# Nanobody mutations at the surface of a DUF6572 protein

Target, a bacterial DUF6572 domain-containing protein: MSIDQSETVDIISQAPDGTVVLTISDHLEWDAENEHLLLLQEKLNSYFRFLESGEIYESYPCAKGANFLLSLVCQFRPTEVALGFLERVRSIAESAGCGFSWGPLNGAYIDDHN

Starting nanobody, 115 residues: EVQLVESGGGLVQAGESLRLSCAASGSISGHLANGWYRQPPGKQREGVAAIKIQGKIKYAESVKGRFAISKANAKNTVYLQMNSLRPEDTAVYYCKVIQGLDEYWGQGTQVTVSS

Structure prediction before any mutation:
């Protein structure tokens, strides 16, 4: 994922149940200065703007009427501070009718083996 | 930053109607969601009605058929039409908007329904 490309969506796909999944790939370590969180916040805002504007229906017409899930795929295990942020994002997204989840790509974070 | 001002509350008798308004400081056409919540005396705040992604509307079971949420983008205002009011609808009513990752709340307007 390129942080400087916050205005673009990484991957749009559709789950078997019809849910439209917007996937964010996140390769950054969670730093003590929260620079990663600030970049992530900006990327998430761009995804929500994509939904707010209706641009998604121009790019992905099958999204009309579908449930949405915003899925964050992290390489590194979120810190306690990052988890607090992610839980808050989930709460906000669910209030708007959009799911939010996070986790590793293949069942394990890269730093679980370091 | 979104500022929200609710109005239209008051004291009414059971069976009467009220229309609540929530005026926003900016355009509401770009909001991800708009909603109304209420806090009855001594209870937790609960959802009442929402306009969600794609304009999907959801109501609490207790208000279905009696309340209607709508918005007027040209006036930057979200409405809650409350018909057939009951004493249990007595609460402070709050509007909420979601814009991006931010959640904004109004200060609330009191609705009191006497029998």
């Amino acid at each position: 994922m390129s942080i400087d490309q916050s205005e673009t969506v990484d991957i749009i796909s559709q789950a078997p149940d019809g849910t439209v999944v917007l996937t964010i790939s996140d390769h950054l370590e969670w730093d003590a200065e929260n620079e990663h969180l600030l970049l992530l916040q900006e990327k998430l805002n761009s995804y929500f703007r994509f939904l707010e504007s209706g641009e998604i229906y121009e790019s992905y017409p099958c999204a009309k009427g579908a449930n949405f899930l915003l899925s964050l795929v992290c390489q590194f295990r979120p810190t306690e501070v990052a988890l607090g942020f992610l839980e808050r994002v989930r709460s906000i997204a669910e209030s708007a009718g959009c799911g939010f989840s996070w986790g590793p790509l293949n069942g394990a974070y890269i730093d679980d083996h370091n | 930053e979104v500022q929200l001002v609710e109005s239209g509350g008051g004291l009414v008798q059971a069976g009467e109607s009220l229309r609540l308004s929530c005026a926003a400081s900016g355009s509401i056409s770009g909001h991800l969601a708009n909603g109304w919540y209420r806090q009855p005396p001594g209870k937790q705040r609960e959802g009442v009605a929402a306009i969600k992604i794609q304009g999907k509307i959801k109501y609490a079971e207790s208000v279905k058929g009696r309340f209607a949420i709508s918005k007027a983008n040209a006036k930057n205002t979200v409405y809650l039409q409350m018909n057939s009011l009951r004493p249990e609808d007595t609460a402070v009513y709050y509007c909420k908007v979601i814009q991006g990752l931010d959640e904004y709340w109004g200060q609330g307007t009191q609705v009191t329904v006497s029998s």

The target site is largely helical. One stretch supplies Gln41, Leu44, Asn45, Phe48, Arg49 and Glu52, and another supplies Val89, Ile92, Ser95 and Ala96. Beside them lie a loop containing Gly65 and Ala66 and a strand carrying Phe68. The nanobody approaches with all three of its binding loops, CDR1, CDR2 and CDR3.

All structures and binding effects here are computed estimates that only experiments could confirm. Numbering is sequential along each chain and follows no antibody scheme. Every mutation is in the nanobody, and each variant is built from and compared with the working design, the best so far.

## CDR1 and CDR3 along the helices

Gly30Arg in CDR1, with Gly100Lys and Glu103Tyr in CDR3, underperforms in silico. Arg30 finds no lasting partner. Lys100 only grazes target Asn45 and gives up the backbone hydrogen bond that glycine makes to target Glu52. Tyr103 reaches target Ile92 and nanobody Asp102 gains a salt bridge to target Arg88, but CDR2 loses contacts with target Phe68 and Gly65. The mutations' separate shares are unknown.

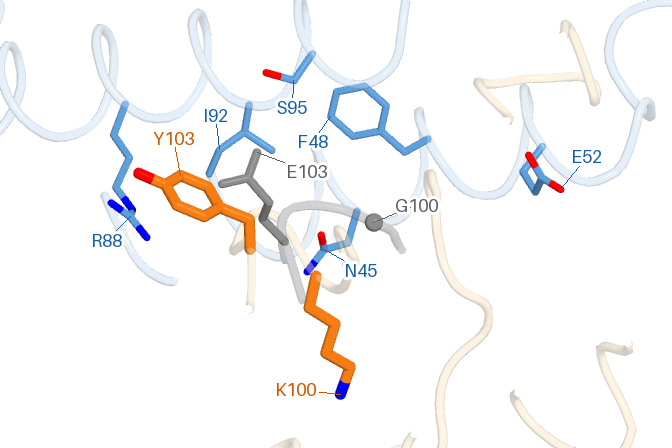
Glu103Tyr and Gly100Lys with target Asn45, Glu52, Arg88 and Ile92, showing old side chains in gray, new ones in orange and target residues in blue. These views use one predicted model apiece and draw its polar contacts as dashes; some don't hold up in repeat predictions, and the text doesn't count them.

Leu32Phe in CDR1 performs about the same as the working design and is not kept. Leucine rests against target Phe48, Glu52 and Ala96, whereas phenylalanine holds no persistent contact. Nanobody Lys52 picks up target Gly97, but the contacts do not make clear why the loss costs so little.

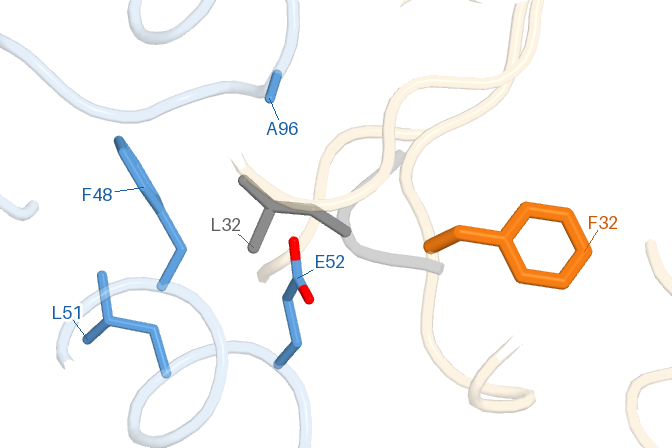
Leu32Phe with target Phe48, Leu51, Glu52 and Ala96.

## CDR2 and the tip of CDR3

Pairing Ile53Leu in CDR2 with Leu101Tyr in CDR3 makes no real difference in silico, and neither is retained. Leu53 lets go of target Leu51 and Gly97 but keeps Phe68 and the backbone-to-backbone hydrogen bond with Ala96. Tyr101 occupies much the same hydrophobic patch as leucine, adding target Phe85 while losing the bond to Asn45.

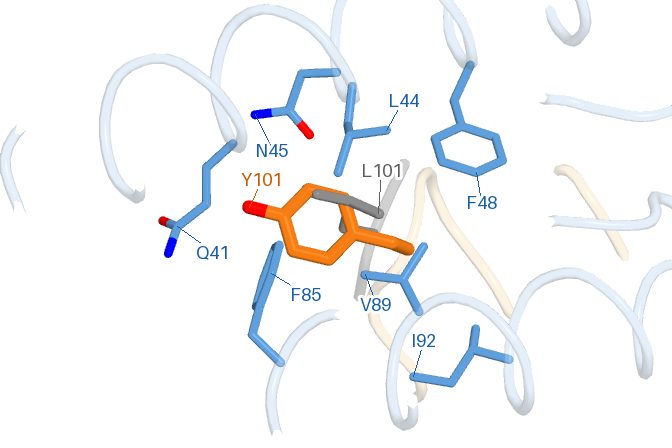
Leu101Tyr with target Gln41, Leu44, Phe48, Phe85 and Val89.

Ile53Tyr with Gly100Leu underperforms by a wide margin. The model cannot place this nanobody reliably, so no new contacts can be read. Both original residues make backbone hydrogen bonds, to target Ala96 and Glu52 respectively, and added bulk at either could be disruptive.

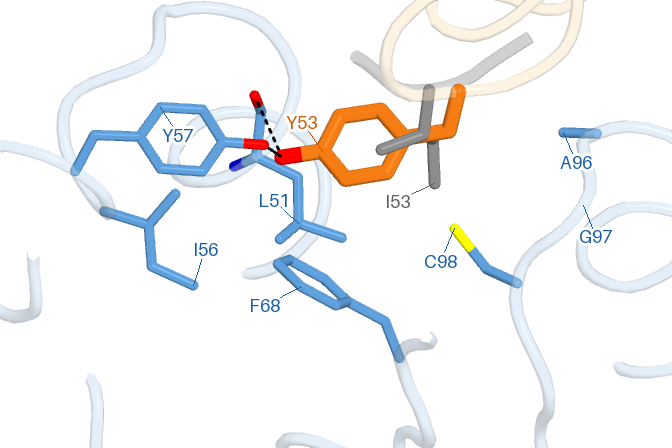
Ile53Tyr with target Leu51, Tyr57, Phe68 and Ala96.

Lys52Gln in CDR2 outperforms the working design in silico and is carried forward. Lysine simply lies against target Ala96. Glutamine keeps that contact, adds Gly97 and hydrogen-bonds to the backbone of Ser95. Its neutral amide probably suits the exposed backbone at this helix end better than a long, charged side chain.

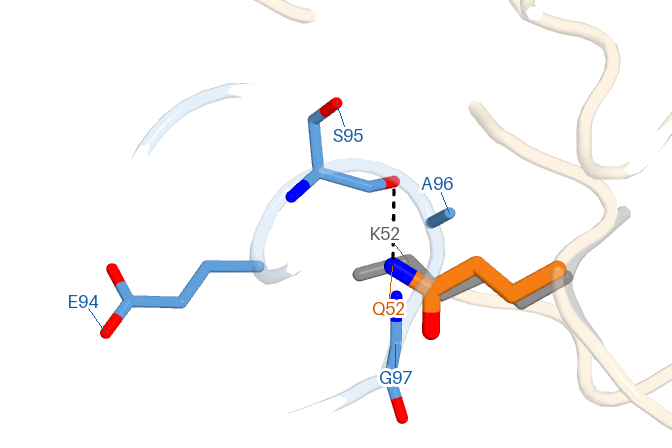
Lys52Gln with target Ser95, Ala96 and Gly97.

The combination of Ile53Gly, Gly100Ser and Leu101Met severely underperforms, and its binding mode is uncertain. Glycine removes the side chain that meets target Phe68, Ala96 and Cys98. That is a plausible cost, although it cannot be separated from the CDR3 changes.

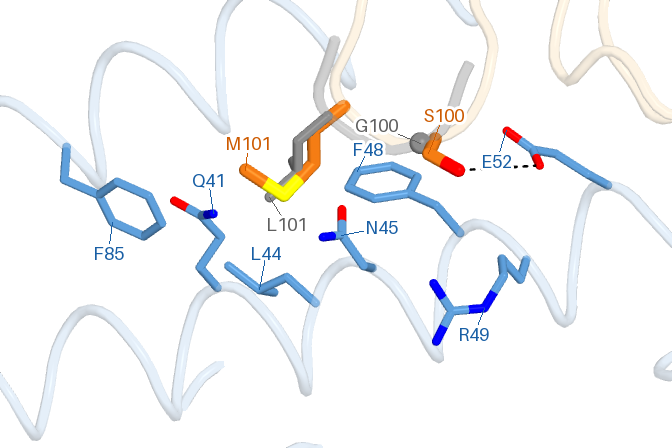
Leu101Met and Gly100Ser with target Leu44, Asn45, Phe48 and Glu52.

Leu32His, Gly100Leu and Leu101Tyr together also underperform heavily, with no trustworthy placement. All three original residues contact the helix bearing target Phe48 and Glu52, so that surface may be disturbed in several places at once. Tyr101 was tolerated earlier, which makes it a less likely sole cause.

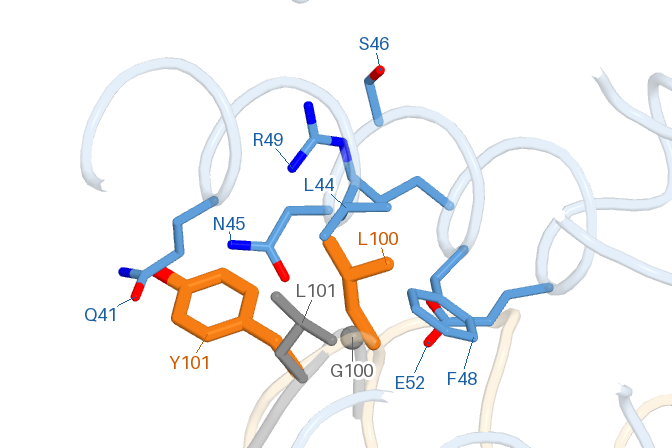
Leu101Tyr and Gly100Leu, laid onto the earlier design's pose, with target Leu44, Asn45, Phe48 and Glu52.

## Around target Glu52 and Ala96

Gly30Arg, Ile98Leu and Gly100Leu underperform in silico as a set. Arg30, like glycine, only brushes target Glu52. In CDR3, Leu98 keeps target Ile92 but leaves Ser95 and Ala96. Leu100 lies against target Asn45, Phe48 and Arg49 without the backbone bond to Glu52, and Leu101 loses target Gln41. A purely hydrocarbon side chain may be a poor match for such polar neighbors.

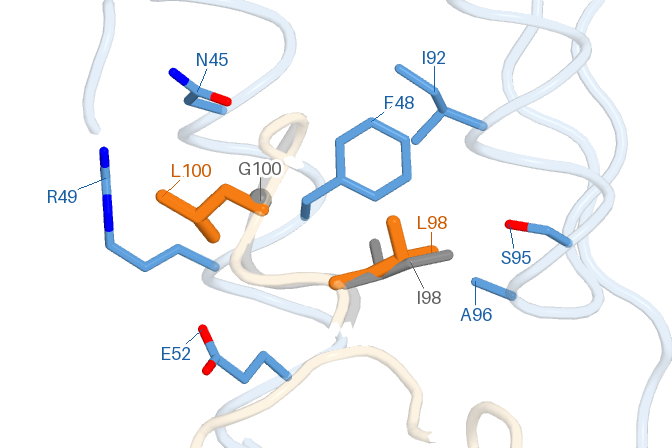
Gly100Leu and Ile98Leu with target Asn45, Phe48, Arg49, Glu52 and Ile92.

Asn34Val in CDR1, with Gln99Lys and Gly100Gln in CDR3, outperforms the working design, and all three are adopted. Position 34 stays out of contact, and position 99 still just skims target Glu52. Gln100 covers the same target residues as Leu100 did, but also hydrogen-bonds to Arg49 and preserves the backbone bond to Glu52. Meanwhile Ile98 loses target Ile92, and Leu101 its bond to target Asn45. Glutamine's mix of packing and hydrogen bonding is a plausible contributor, though no variant isolates it.

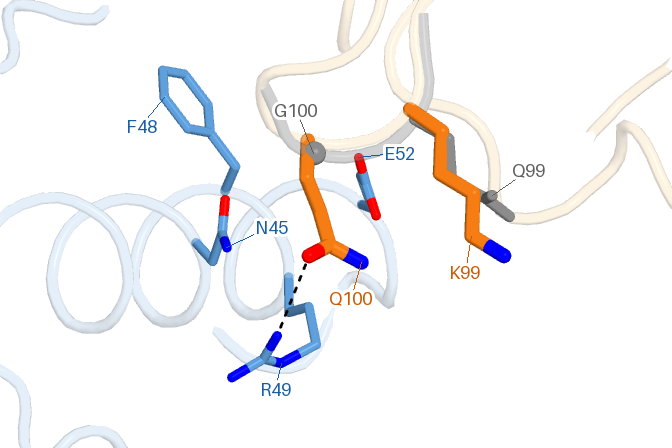
Gly100Gln and Gln99Lys with target Asn45, Phe48, Arg49 and Glu52.

In CDR1, His31Trp, Leu32Met and Ala33His jointly underperform. Trp31 remains peripheral, and Met32 reproduces leucine's contacts. His33 keeps alanine's contact with target Ala96 and adds packing and a hydrogen bond at Ser95. The contacts therefore do not explain the decline.

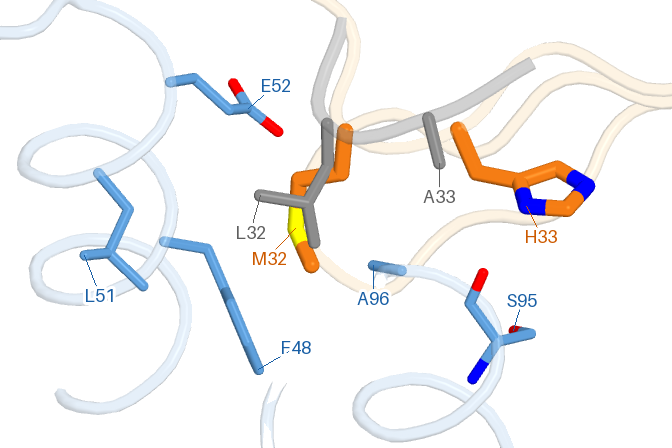
Leu32Met and Ala33His with target Phe48, Glu52, Ser95 and Ala96.

Gly30Ala, Lys99Arg and Leu101Ser together perform on a par with the working design, which stays unchanged. Positions 30 and 99 remain at the fringe of target Glu52. Ser101 gives up target Gln41, Leu44 and Val89, keeps Phe48, and bonds to Asn45 through both backbone and side chain. Gln100 also bonds to target Asn45, and Ile98 regains target Ile92. These gains may offset the lost hydrophobic contact.

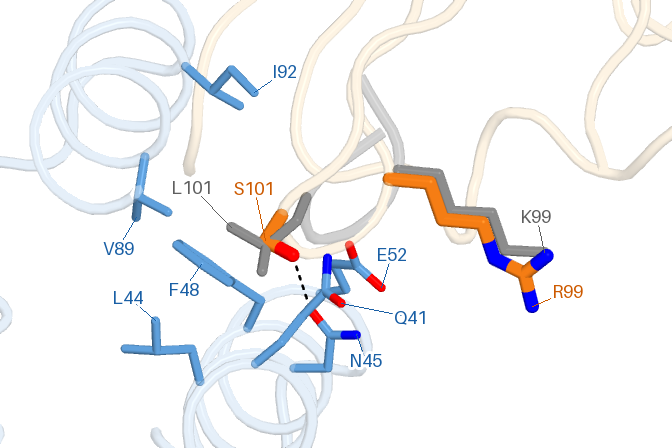
Leu101Ser and Lys99Arg with target Leu44, Asn45, Phe48, Glu52 and Val89.

On its own, Lys99Leu underperforms in silico. The faint contact with target Glu52 disappears, and neighboring Gln100 loses target Phe48 and its bond to Arg49. In CDR2, Gln54 switches a hydrogen bond from target Gly65 to Ala63. A polar or positive residue at 99 may help position the loop near the acidic Glu52.

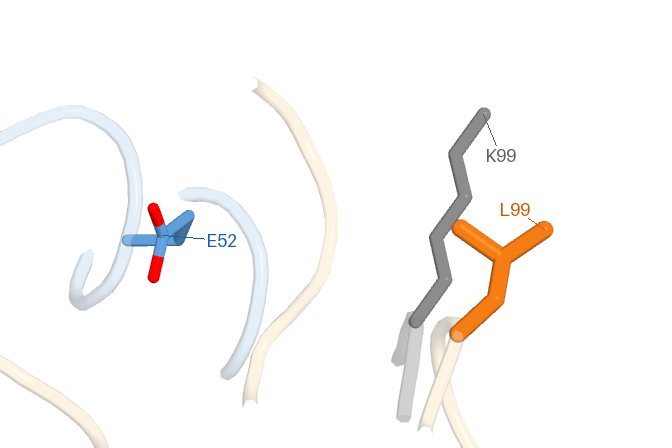
Lys99Leu with target Glu52.

## The Ile92 helix and the Phe68 patch

His31Thr with Ile98Leu outperforms the working design, and both are carried forward. Thr31 is as marginal to target Glu52 as histidine was. Leucine shifts position 98 from target Ser95 to the more hydrophobic Ile92. Leu101 trades target Gln41 for Ile92, and Gln100 adds packing and another hydrogen bond to target Glu52. CDR3 appears better seated, but Leu98 also featured in an underperforming variant, so its benefit may depend on context.

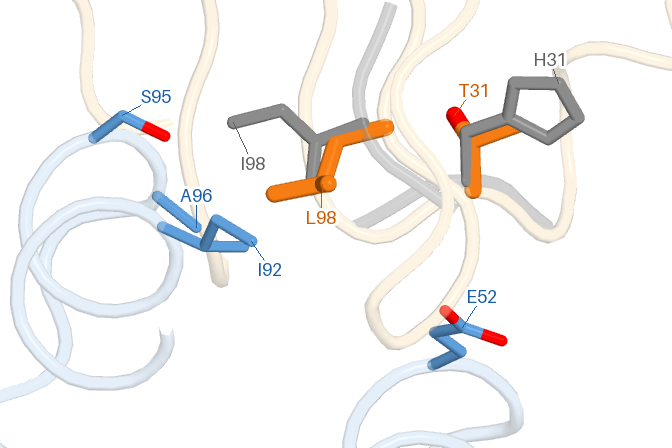
Ile98Leu and His31Thr with target Glu52, Ile92 and Ser95.

Leu98Phe underperforms sharply. The ring keeps target Ile92 and adds Ser95, and Gln54 gains a bond to target Tyr57. However, nanobody Lys96 loses its bond to target Ser95, Gln100 its packing against target Glu52, and Glu103 its contact with target Ile92. A rigid ring may be too bulky for CDR3 to settle here.

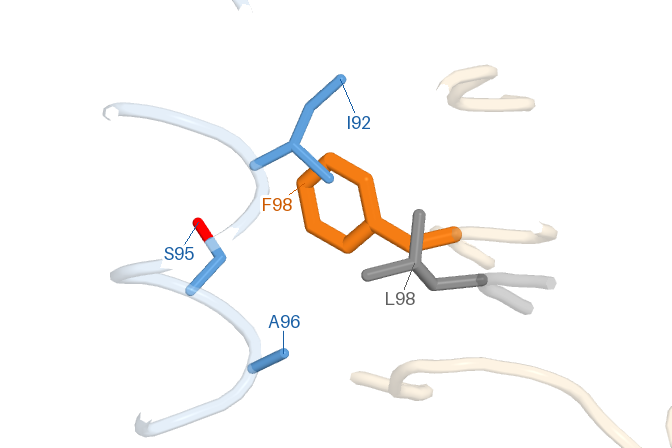
Leu98Phe with target Ile92, Ser95 and Ala96.

Ile53Leu with Gly55Asn in CDR2 leaves performance essentially level and is set aside. Leu53 exchanges side-chain contact with target Ala96 for Leu51, retaining Phe68 and the backbone bond. Position 55 stays clear of the target. Gln52 gains packing against target Ser95, while nanobody Lys96 and Glu103 lose their contacts.

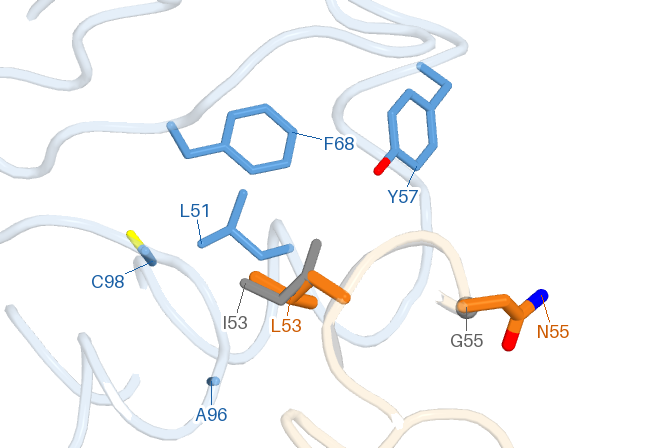
Ile53Leu and Gly55Asn with target Leu51, Phe68 and Ala96.

Ala33Asp with Glu103Thr greatly underperforms in silico. Asp33 still meets target Ala96, but puts a negative charge against a nonpolar residue at a helix end rich in backbone carbonyls, which is likely unfavorable. Thr103 loses target Ile92, and Ile53 shifts its packing from target Ala96 to Leu51 and Gly97. Either mutation could be responsible.

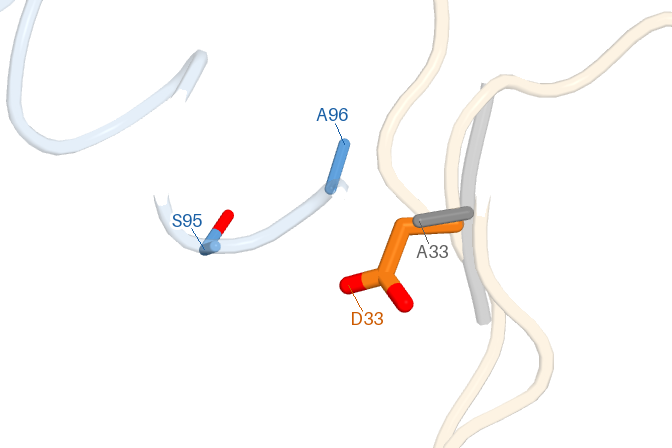
Ala33Asp with target Ser95 and Ala96.

Ile53Leu alone roughly matches the working design and is not adopted. Leucine again keeps target Phe68 and the backbone bond while moving toward Leu51, suggesting that either isomer fits. The contacts of nanobody Lys96 and Glu103 vanish here too, so losing them does not by itself explain the Leu98Phe result.

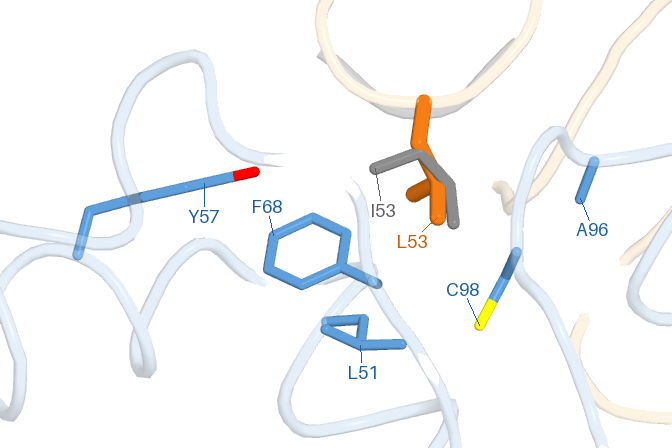
Ile53Leu with target Leu51, Tyr57, Phe68 and Ala96.

Leu98Tyr underperforms in silico, though less than Leu98Phe. Tyrosine likewise spreads from target Ile92 onto Ser95, and nanobody Lys96 and Glu103 lose their partners. Both results suggest that aromatic bulk fits poorly here. Unlike phenylalanine, tyrosine spares Gln100's packing against target Glu52, which may account for the smaller penalty.

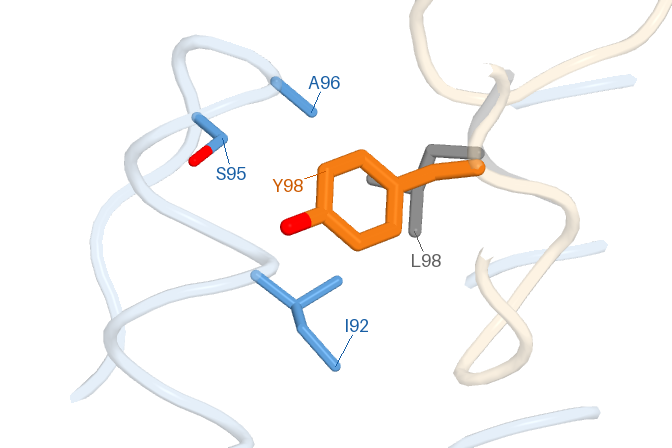
Leu98Tyr with target Ile92, Ser95 and Ala96.

## The complex as a whole

The best design carries His31Thr, Asn34Val, Lys52Gln, Ile98Leu, Gln99Lys and Gly100Gln. It far outperforms the starting nanobody in silico, and its interface is predicted with confidence.

Final sequence: EVQLVESGGGLVQAGESLRLSCAASGSISGTLAVGWYRQPPGKQREGVAAIQIQGKIKYAESVKGRFAISKANAKNTVYLQMNSLRPEDTAVYYCKVLKQLDEYWGQGTQVTVSS

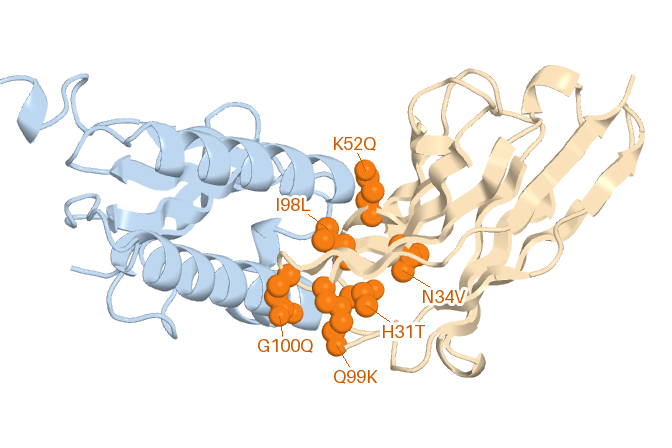
The final complex, with the target in pale blue, the nanobody in pale orange and side chains that differ from the start as orange spheres.

In CDR2, the predictions favor a neutral amide at 52 to bond with the backbone of target Ser95, and isoleucine or leucine at 53 against target Phe68, with its backbone paired to Ala96. Gln54, never varied, bonds to the target's Gly65 and Ala66 backbone. In CDR1, Leu32 lies against target Phe48 and a small Ala33 against target Ala96.

In CDR3, the predictions favor an aliphatic residue at 98 against target Ile92, lysine or arginine at 99, and glutamine at 100 spanning target Asn45, Phe48, Arg49 and Glu52. Leu101 covers the hydrophobic patch around target Leu44 and Val89, although tyrosine and serine are each tolerated alongside other changes.

The clearest things to avoid are aromatic rings at 98 and leucine at 99, each tested alone. The predictions also disfavor, though only in combinations, glycine or tyrosine at 53, aspartate or histidine at 33, and leucine, lysine or serine at 100.